# An antibody interface around the carrier serine of acyl carrier protein

A serine in an Asp-Ser-Ile motif lay at the centre of this site on a bacterial acyl carrier protein. In this family, that serine normally bears the phosphopantetheine arm.

Target sequence: MEIEPKIRAYIAENLLFSDDGFTYSDEASFLQEGIVDSIGVMELVNFIEREFGLAVQDHELIPDNLDSVAQIAAYVRRKKAA

Starting antibody Fv: VH: DVQLQESGPSLVKPSQTLSLTCSVTGDSIRMRVWSWIRKFPGNRLEYMGYVLGVGWTLYNPSLKSRISITRDTSKNQYYLDLNSVTTEDTATYYCANMADDYWGQGTLVTVSA VL: DIVLTQSPATLSVTPGNSVSLSCRASQSVGKKVHWYQQKSHESPRLLIKYASQSASGIPSRFRGRGRGTRFRLSINSVETEDFGMYFCQQGESQDDTFGGGTKLEIK

All structures described here, and every gain, loss or lack of change in binding, were computed rather than measured. Numbering runs sequentially along each chain, without an antibody numbering scheme.

In the starting model, the heavy chain covered target Ser38 and the surface around Asp58 and Leu61, while the light chain faced target Phe17, Asp37 and Glu43. Each mutant was made from, and compared with, the current lead, initially the starting design.

## Target Ser38 and its hydrophobic surroundings

Mutant 1 carried heavy-chain p.Tyr50Trp + p.Trp56Arg + p.Ala99Asp. In CDR-H2, Tyr50 had rested on target Ser38 and Trp56 had covered target Leu31, Val41, Ile62, Pro63 and Leu66, while Ala99 in CDR-H3 met target Ile39. The combination was predicted to impair binding severely. No reliable complex emerged, possibly because two charged side chains now faced nonpolar surfaces, where shedding water is costly.

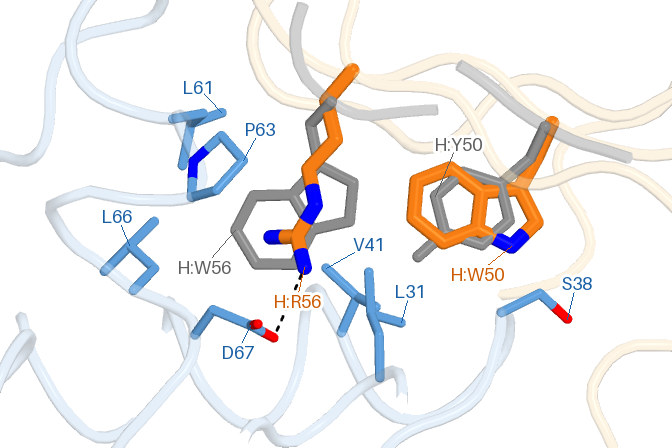
Heavy-chain p.Trp56Arg + p.Tyr50Trp are shown near target Leu31, Ser38 and Pro63, with old side chains gray, new ones orange and target residues blue. Each close-up shows one of several predicted models, with close polar atoms joined by dashes; the description keeps to bonds found in a majority of the models.

Mutant 2 combined heavy-chain p.Arg30Asp + p.Tyr50Phe + p.Leu52Lys + p.Gly53Ser. Arg30 had lain against target Asp58, Tyr50 against Ser38 and Leu52 against Val41 and Leu61, with Gly53 grazing target Asp58 and Leu61. Predicted binding fell sharply, and the antibody could not be placed with confidence. An acid beside target Asp58 and a lysine on hydrophobic surface were both plausible causes.

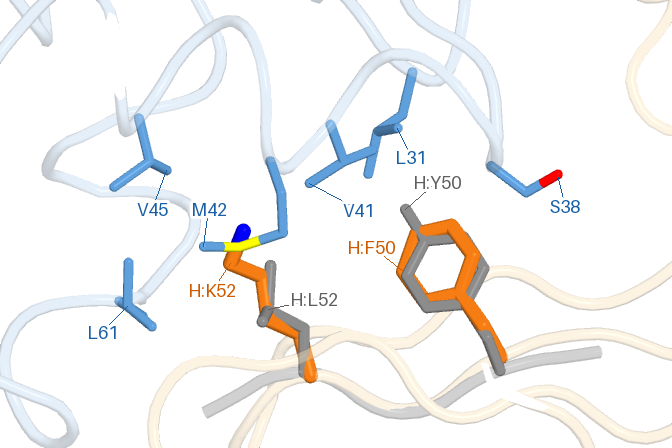
Heavy-chain p.Leu52Lys + p.Tyr50Phe appear with target Ser38, Val41 and Leu61.

Mutant 3 joined heavy-chain p.Val33Thr to light-chain p.Lys31Glu + p.Gln94Glu. The valine had touched target Ser38, the lysine Phe17, and the glutamine, faintly, Leu31 and Gln32. These changes were predicted to impair binding greatly. The threonine hydrogen-bonded to the target Ser38 backbone and both glutamates found contacts, although heavy-chain Val54 lost its backbone bond to target Leu61. The contacts did not explain so large a loss; adding negative charge against an acidic target may have contributed.

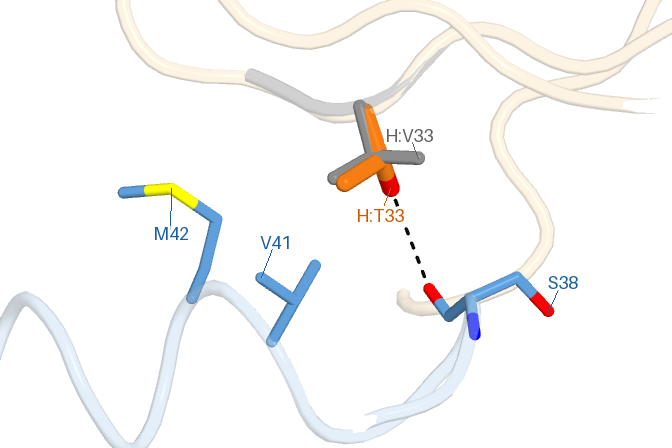
Heavy-chain p.Val33Thr is drawn beside target Ser38, Val41 and Met42.

In mutant 4, the changes were heavy-chain p.Tyr50Gly + p.Gly53Lys + p.Val54Ile + p.Met98Leu. Tyr50 had met target Ser38, and Val54 had touched target His59 and bonded to the Leu61 backbone; Gly53 and Met98 made only glancing contact. A large impairment of binding was predicted, with no dependable arrangement of the complex. Removing the tyrosine ring or crowding the glycine position could have been responsible.

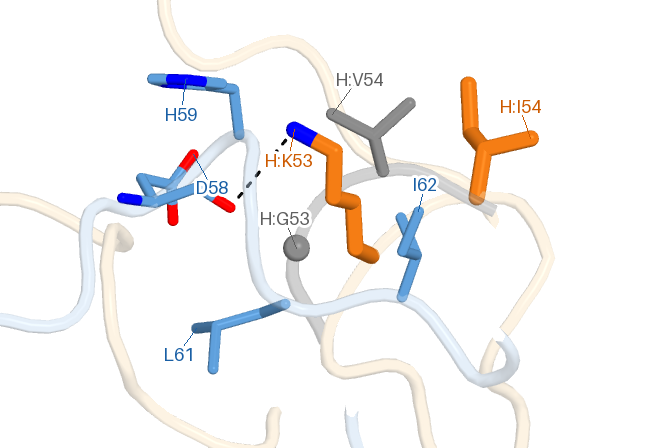
Heavy-chain p.Gly53Lys + p.Val54Ile are shown with target Asp58, His59, Leu61 and Ile62.

## The CDR-H2 turn

Mutant 5 had one change, heavy-chain p.Gly55Thr, at a glycine that had brushed target Pro63. It was predicted to improve binding and became the current lead. The threonine only skimmed target Ile62. Elsewhere, light-chain Asp96 gained a hydrogen bond to target Ser38, while heavy-chain Val33 left that serine and Val54 lost its backbone bond. A subtle repositioning seemed likelier than a direct contribution from the new side chain.

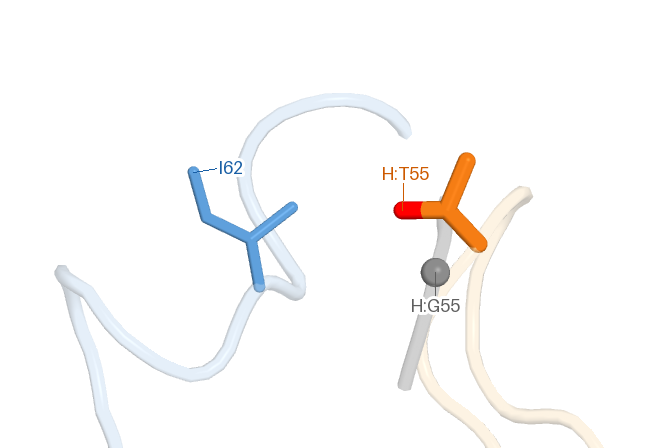
Heavy-chain p.Gly55Thr appears next to target Ile62.

Mutant 6 paired heavy-chain p.Gly53Phe + p.Thr55Phe with light-chain p.Lys31Ala + p.His34Asp. Both turn residues had scarcely reached the target, whereas the lysine lay on target Phe17 and the histidine bonded to target Asp37 and touched Ile39. The set was predicted to impair binding heavily, and no credible docking remained. The rings may have crowded the turn, and the aspartate may have repelled target Asp37.

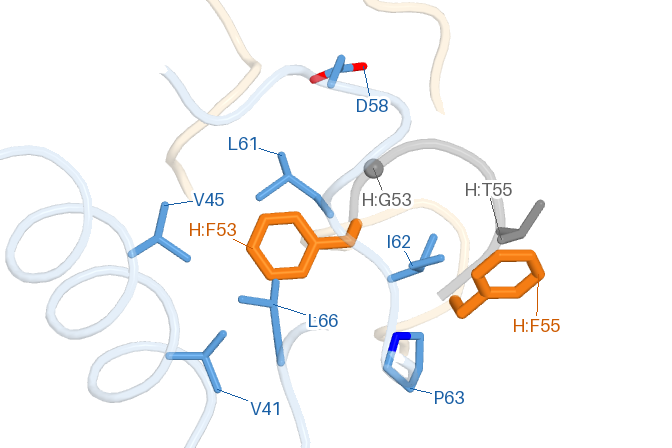
Heavy-chain p.Gly53Phe + p.Thr55Phe are drawn with target Asp58, Leu61, Ile62 and Pro63.

Mutant 7 comprised heavy-chain p.Tyr50Leu + p.Gly53Tyr + p.Trp56Tyr and light-chain p.His34Ile. The original residues had faced, respectively, target Ser38, the edge of Asp58 and Leu61, the patch around Pro63, and Asp37 with Ile39. Modelled binding was far weaker. Without a trustworthy structure the cause stayed uncertain, though isoleucine could not have supplied the histidine's hydrogen bond.

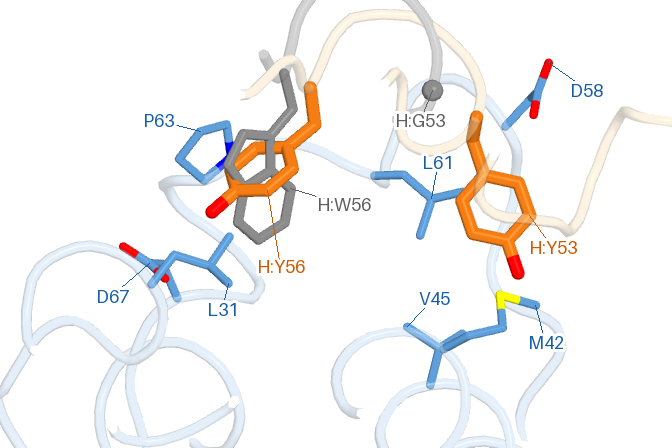
Heavy-chain p.Trp56Tyr + p.Gly53Tyr appear among target Leu31, Asp58, Leu61 and Pro63.

## The CDR1 loops at target Phe17 and Asp58

Mutant 8 brought together heavy-chain p.Met31Gly and light-chain p.Gly30Asn + p.Lys32Arg + p.Gly91Ala. The methionine had contacted target Met42, Val56 through Asp58, and Leu61. The lysine had bonded to the target Gly34 backbone, and the two glycines had made little or no contact. Predicted to improve binding, this mutant became the current lead.

Light-chain Arg32 hydrogen-bonded to the backbones of target Leu15, Gly34 and Ile35 and lay against Leu16 and Phe17. Light-chain Asn30 bonded to the target Leu16 backbone, Ala91 met target Asp37, and heavy-chain Gly31 kept the backbone bond to target Asp58. Arginine's ability to bridge several carbonyls offered a likely explanation, although no change was tested alone.

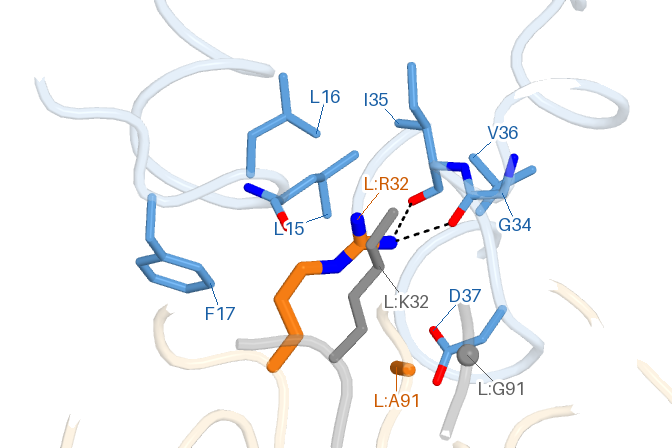
Light-chain p.Lys32Arg + p.Gly91Ala are shown with target Leu15, Phe17, Gly34, Ile35 and Asp37.

Mutant 9 carried heavy-chain p.Arg30Lys + p.Val54Thr and light-chain p.Asn30Ile. The arginine had touched target Asp58, the valine had grazed Leu61, and the asparagine had bonded to the Leu16 backbone. Predicted binding was essentially unchanged, so the lead stayed. The heavy-chain replacements made similar contacts, and the isoleucine settled on target Phe17, perhaps offsetting the lost hydrogen bond.

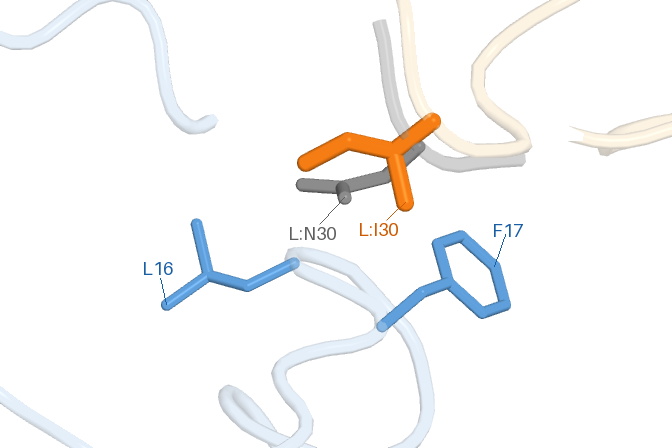
Light-chain p.Asn30Ile is drawn beside target Leu16 and Phe17.

## The helix at target Ser38 and its flanks

Mutant 10 was heavy-chain p.Ala99Phe, at an alanine that by then touched target Met42. The computed effect on binding was neutral, and the change was not kept. The ring reached target Ile39, Met42 and Glu43, suggesting that there was room for bulk but little reward for it.

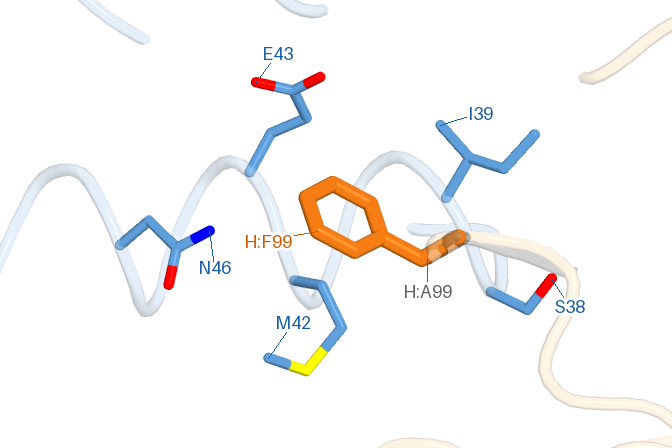
Heavy-chain p.Ala99Phe appears with target Ile39, Met42 and Glu43.

Mutant 11 combined heavy-chain p.Val33Met with light-chain p.Tyr50Thr + p.Gln53Trp + p.Glu92Asn. The valine had sat on target Ser38, Val41 and Met42. The tyrosine had touched target Phe17 and Ile39 and bonded to the Gly40 backbone, while the other two were peripheral. Together they were predicted to impair binding substantially. The methionine kept the valine's partners and the tryptophan met target Phe17, but the threonine retained only Phe17, probably being too short to reach the helix.

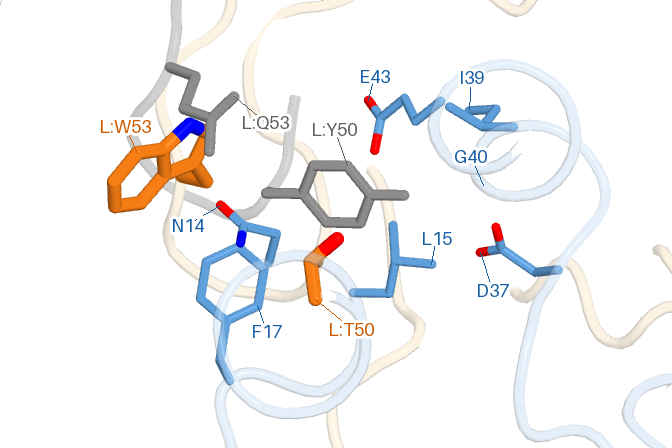
Light-chain p.Tyr50Thr + p.Gln53Trp are shown near target Phe17, Ile39 and Gly40.

Mutant 12 introduced heavy-chain p.Arg30Lys + p.Tyr50Phe + p.Gly53Pro. In the lead, Tyr50 bonded to the target Val36 backbone and contacted Asp37, Ser38 and Val41; Arg30 touched target Asp58, which Gly53 skirted. This mutant was predicted to impair binding. The phenylalanine kept only target Ser38, the proline pressed on target Asp58 and Leu61, and heavy-chain Leu52 lost target Val41 and Leu61. Since the lysine had been tolerated in mutant 9, the missing hydroxyl and the proline were the likelier causes.

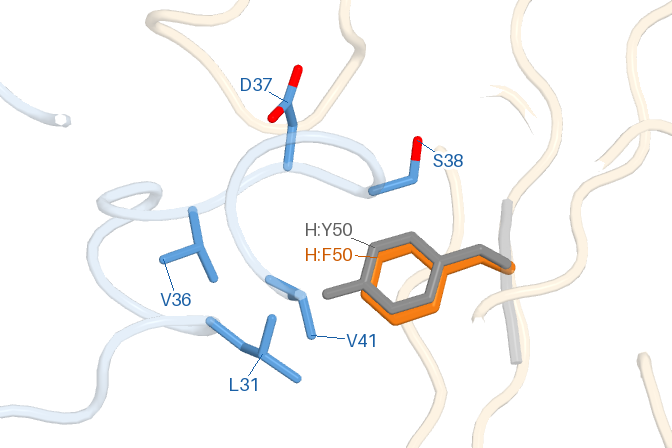
Heavy-chain p.Tyr50Phe is drawn with target Val36, Asp37, Ser38 and Val41.

In mutant 13, heavy-chain p.Arg30Trp accompanied light-chain p.Lys31Ile + p.Gln94Ser. The arginine had met target Asp58, the lysine Phe17, and the glutamine had bonded to the Leu31 backbone. Binding was predicted to suffer greatly. The tryptophan and isoleucine kept their predecessors' partners, while the serine made no lasting contact. Removing two positive charges may have weakened attraction to the acidic target.

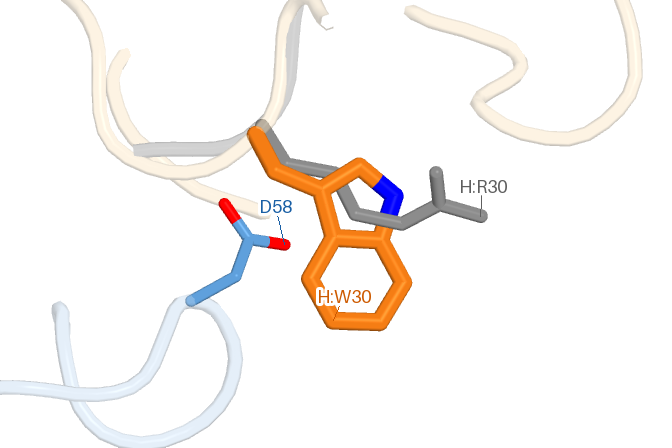
Heavy-chain p.Arg30Trp appears beside target Asp58.

Mutant 14 held heavy-chain p.Val33Leu + p.Ala99Leu and light-chain p.Lys31Tyr. The valine had contacted target Ser38, Val41 and Met42, the alanine Met42, and the lysine Phe17. The prediction was impaired binding. Heavy-chain Leu33 lacked the target Val41 contact, Leu99 shifted to target Ile39, and the new tyrosine stayed on Phe17. Heavy-chain Tyr50 also lost its bond to target Val36, so the larger side chains may have disturbed the central fit.

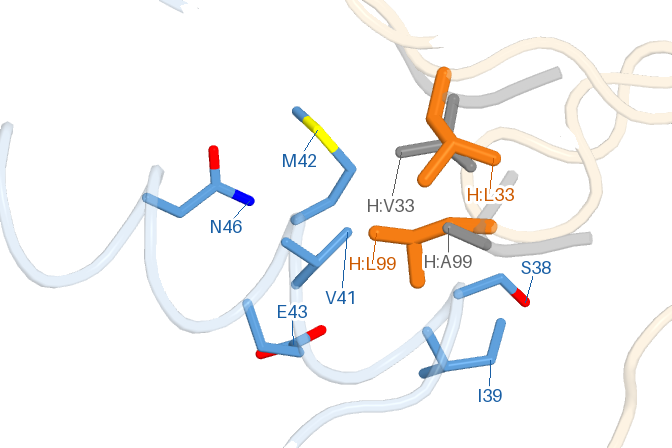
Heavy-chain p.Val33Leu + p.Ala99Leu are shown along target Ser38, Ile39, Val41 and Met42.

## The surface between target Leu31 and Pro63

Mutant 15 carried heavy-chain p.Val54Pro + p.Trp56Phe + p.Met98Ile. Trp56 had covered target Leu31, Val41, Ile62, Pro63, Leu66 and Asp67; Val54 had only brushed target Leu61, and Met98 target Ser38 and Ile39. The changes were predicted to improve binding and were all carried into the current lead. Phe56 kept the tryptophan's partners and added target Val36, Pro54 met target His59 and Ile62, and Ile98 engaged target Ile39. A snugger ring, a stiffer turn and better helix packing could each have helped.

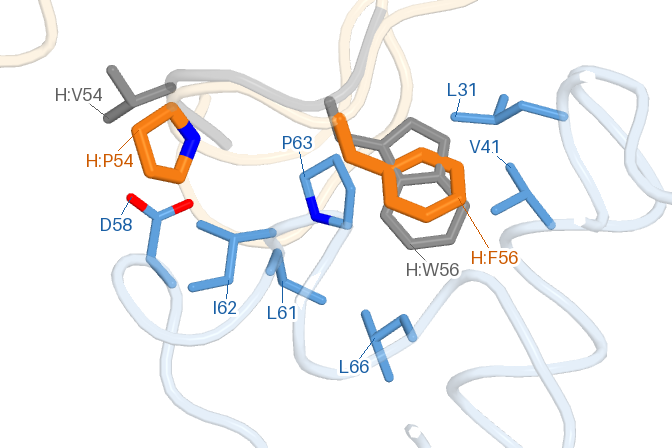
Heavy-chain p.Trp56Phe + p.Val54Pro appear with target Leu31, Val41, Ile62 and Pro63.

Mutant 16 isolated light-chain p.Gln94Ser, replacing the glutamine bonded to the target Leu31 backbone. Predicted binding held level, and the lead kept its glutamine. The serine hardly reached target Leu31 and Gly34, so the bond appeared dispensable. By inference, the loss in mutant 13 came mainly from its other changes.

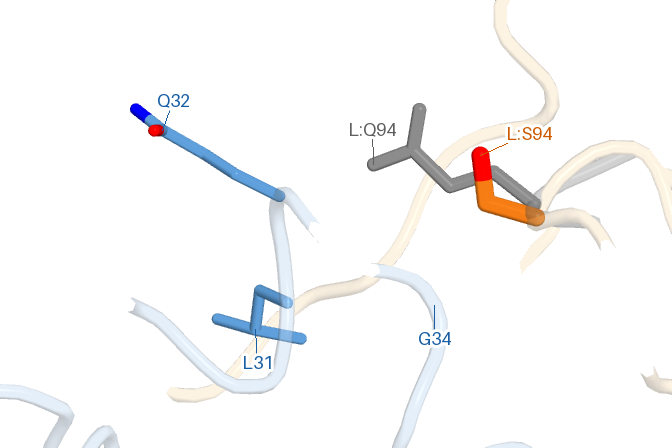
Light-chain p.Gln94Ser is drawn near target Leu31, Gln32 and Gly34.

Mutant 17 joined heavy-chain p.Tyr50Pro + p.Ile98Leu to light-chain p.Ala91Gly. The tyrosine had bonded to target Val36 and covered Asp37, Ser38 and Val41, while the isoleucine touched target Ile39 and the alanine Asp37. The trio was predicted to impair binding severely. The leucine kept its partner, but the glycine made only faint contact and the proline none that persisted. Neighbouring CDR-H2 contacts also loosened, pointing to loss of the tyrosine as a likely cause.

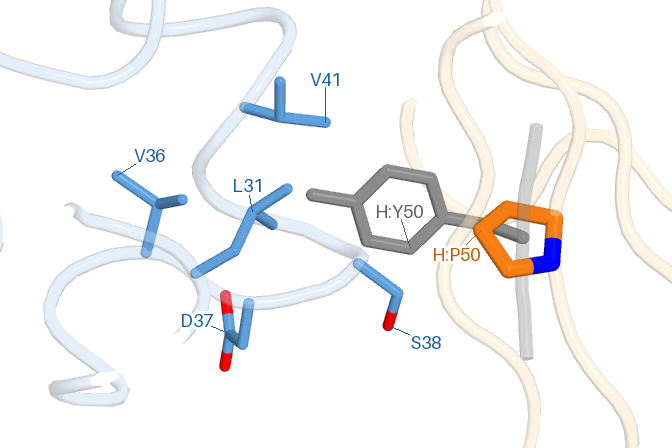
Heavy-chain p.Tyr50Pro is shown with target Val36, Asp37, Ser38 and Val41.

Mutant 18 comprised heavy-chain p.Arg30Phe + p.Gly31Ser + p.Tyr50Leu + p.Phe56Lys. The first two residues had engaged target Asp58, the tyrosine the Ser38 region, and the phenylalanine the hydrophobic patch. A steep drop in binding was predicted. The antibody shifted: its Phe30 met target Ile62, Ser31 bonded to the target Asp58 backbone, Leu50 moved to target Leu31, and Lys56 formed a salt bridge with target Asp67. The new polar contacts apparently could not repay the lost hydrophobic packing.

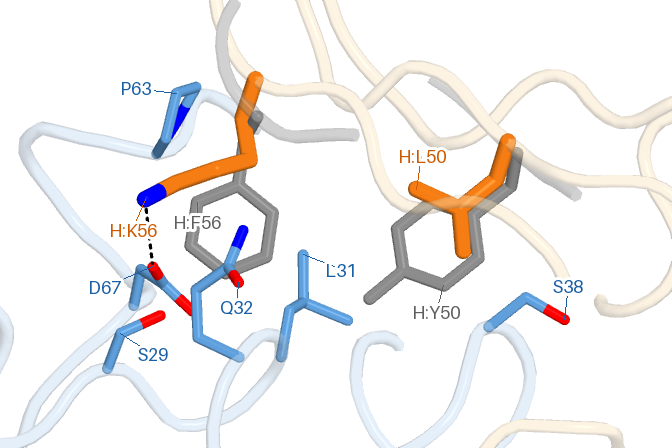
Heavy-chain p.Phe56Lys + p.Tyr50Leu appear with target Leu31, Ser38, Pro63 and Asp67, the old binder being overlaid on the new pose.

## The whole interface

Mutant 15 was the best design overall, with predicted binding far better than the start and a confidently modelled interface. It had accumulated heavy-chain p.Met31Gly + p.Val54Pro + p.Gly55Thr + p.Trp56Phe + p.Met98Ile and light-chain p.Gly30Asn + p.Lys32Arg + p.Gly91Ala.

Final design: VH: DVQLQESGPSLVKPSQTLSLTCSVTGDSIRGRVWSWIRKFPGNRLEYMGYVLGPTFTLYNPSLKSRISITRDTSKNQYYLDLNSVTTEDTATYYCANIADDYWGQGTLVTVSA VL: DIVLTQSPATLSVTPGNSVSLSCRASQSVNKRVHWYQQKSHESPRLLIKYASQSASGIPSRFRGRGRGTRFRLSINSVETEDFGMYFCQQAESQDDTFGGGTKLEIK

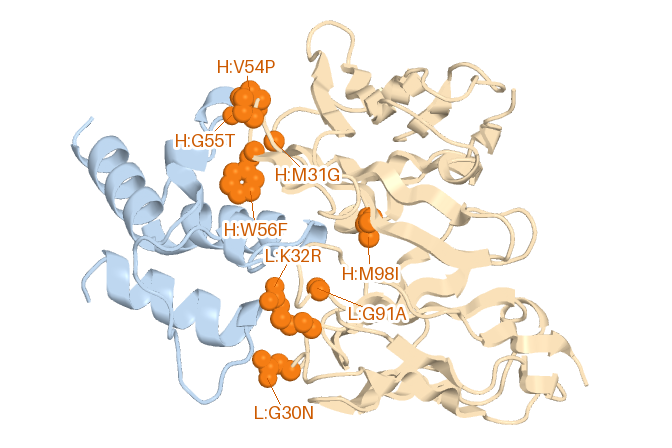
The final complex is shown with the target pale blue, the binder pale orange and side chains that differ from the start as orange spheres.

The predictions favored a tyrosine from each chain at the centre, each combining ring packing with a hydrogen bond: heavy-chain Tyr50 at target Val36 to Ser38, and light-chain Tyr50 at target Phe17, Asp37 and Gly40. Around them, they favored hydrophobic heavy-chain residues, namely a compact Val33, Leu52, Pro54, Ile98 and an aromatic Phe56. On the light chain they favored hydrogen-bond donors, with Arg32 facing target backbone carbonyls and His34 facing target Asp37. Positive residues suited the rim, where heavy-chain Arg71 paired with target Asp58, and light-chain Lys49 and Arg67 with target Glu43 and Asp19.

The predictions disfavored added acids, charges at heavy-chain 52 or 56, replacement of heavy-chain Gly53, and loss of positive charge at heavy-chain 30 or light-chain 31. Phenylalanine at heavy-chain 99 and serine at light-chain 94 were tolerated without benefit. Most of these preferences were inferred from combined changes, and only heavy-chain p.Gly55Thr was predicted to improve binding on its own.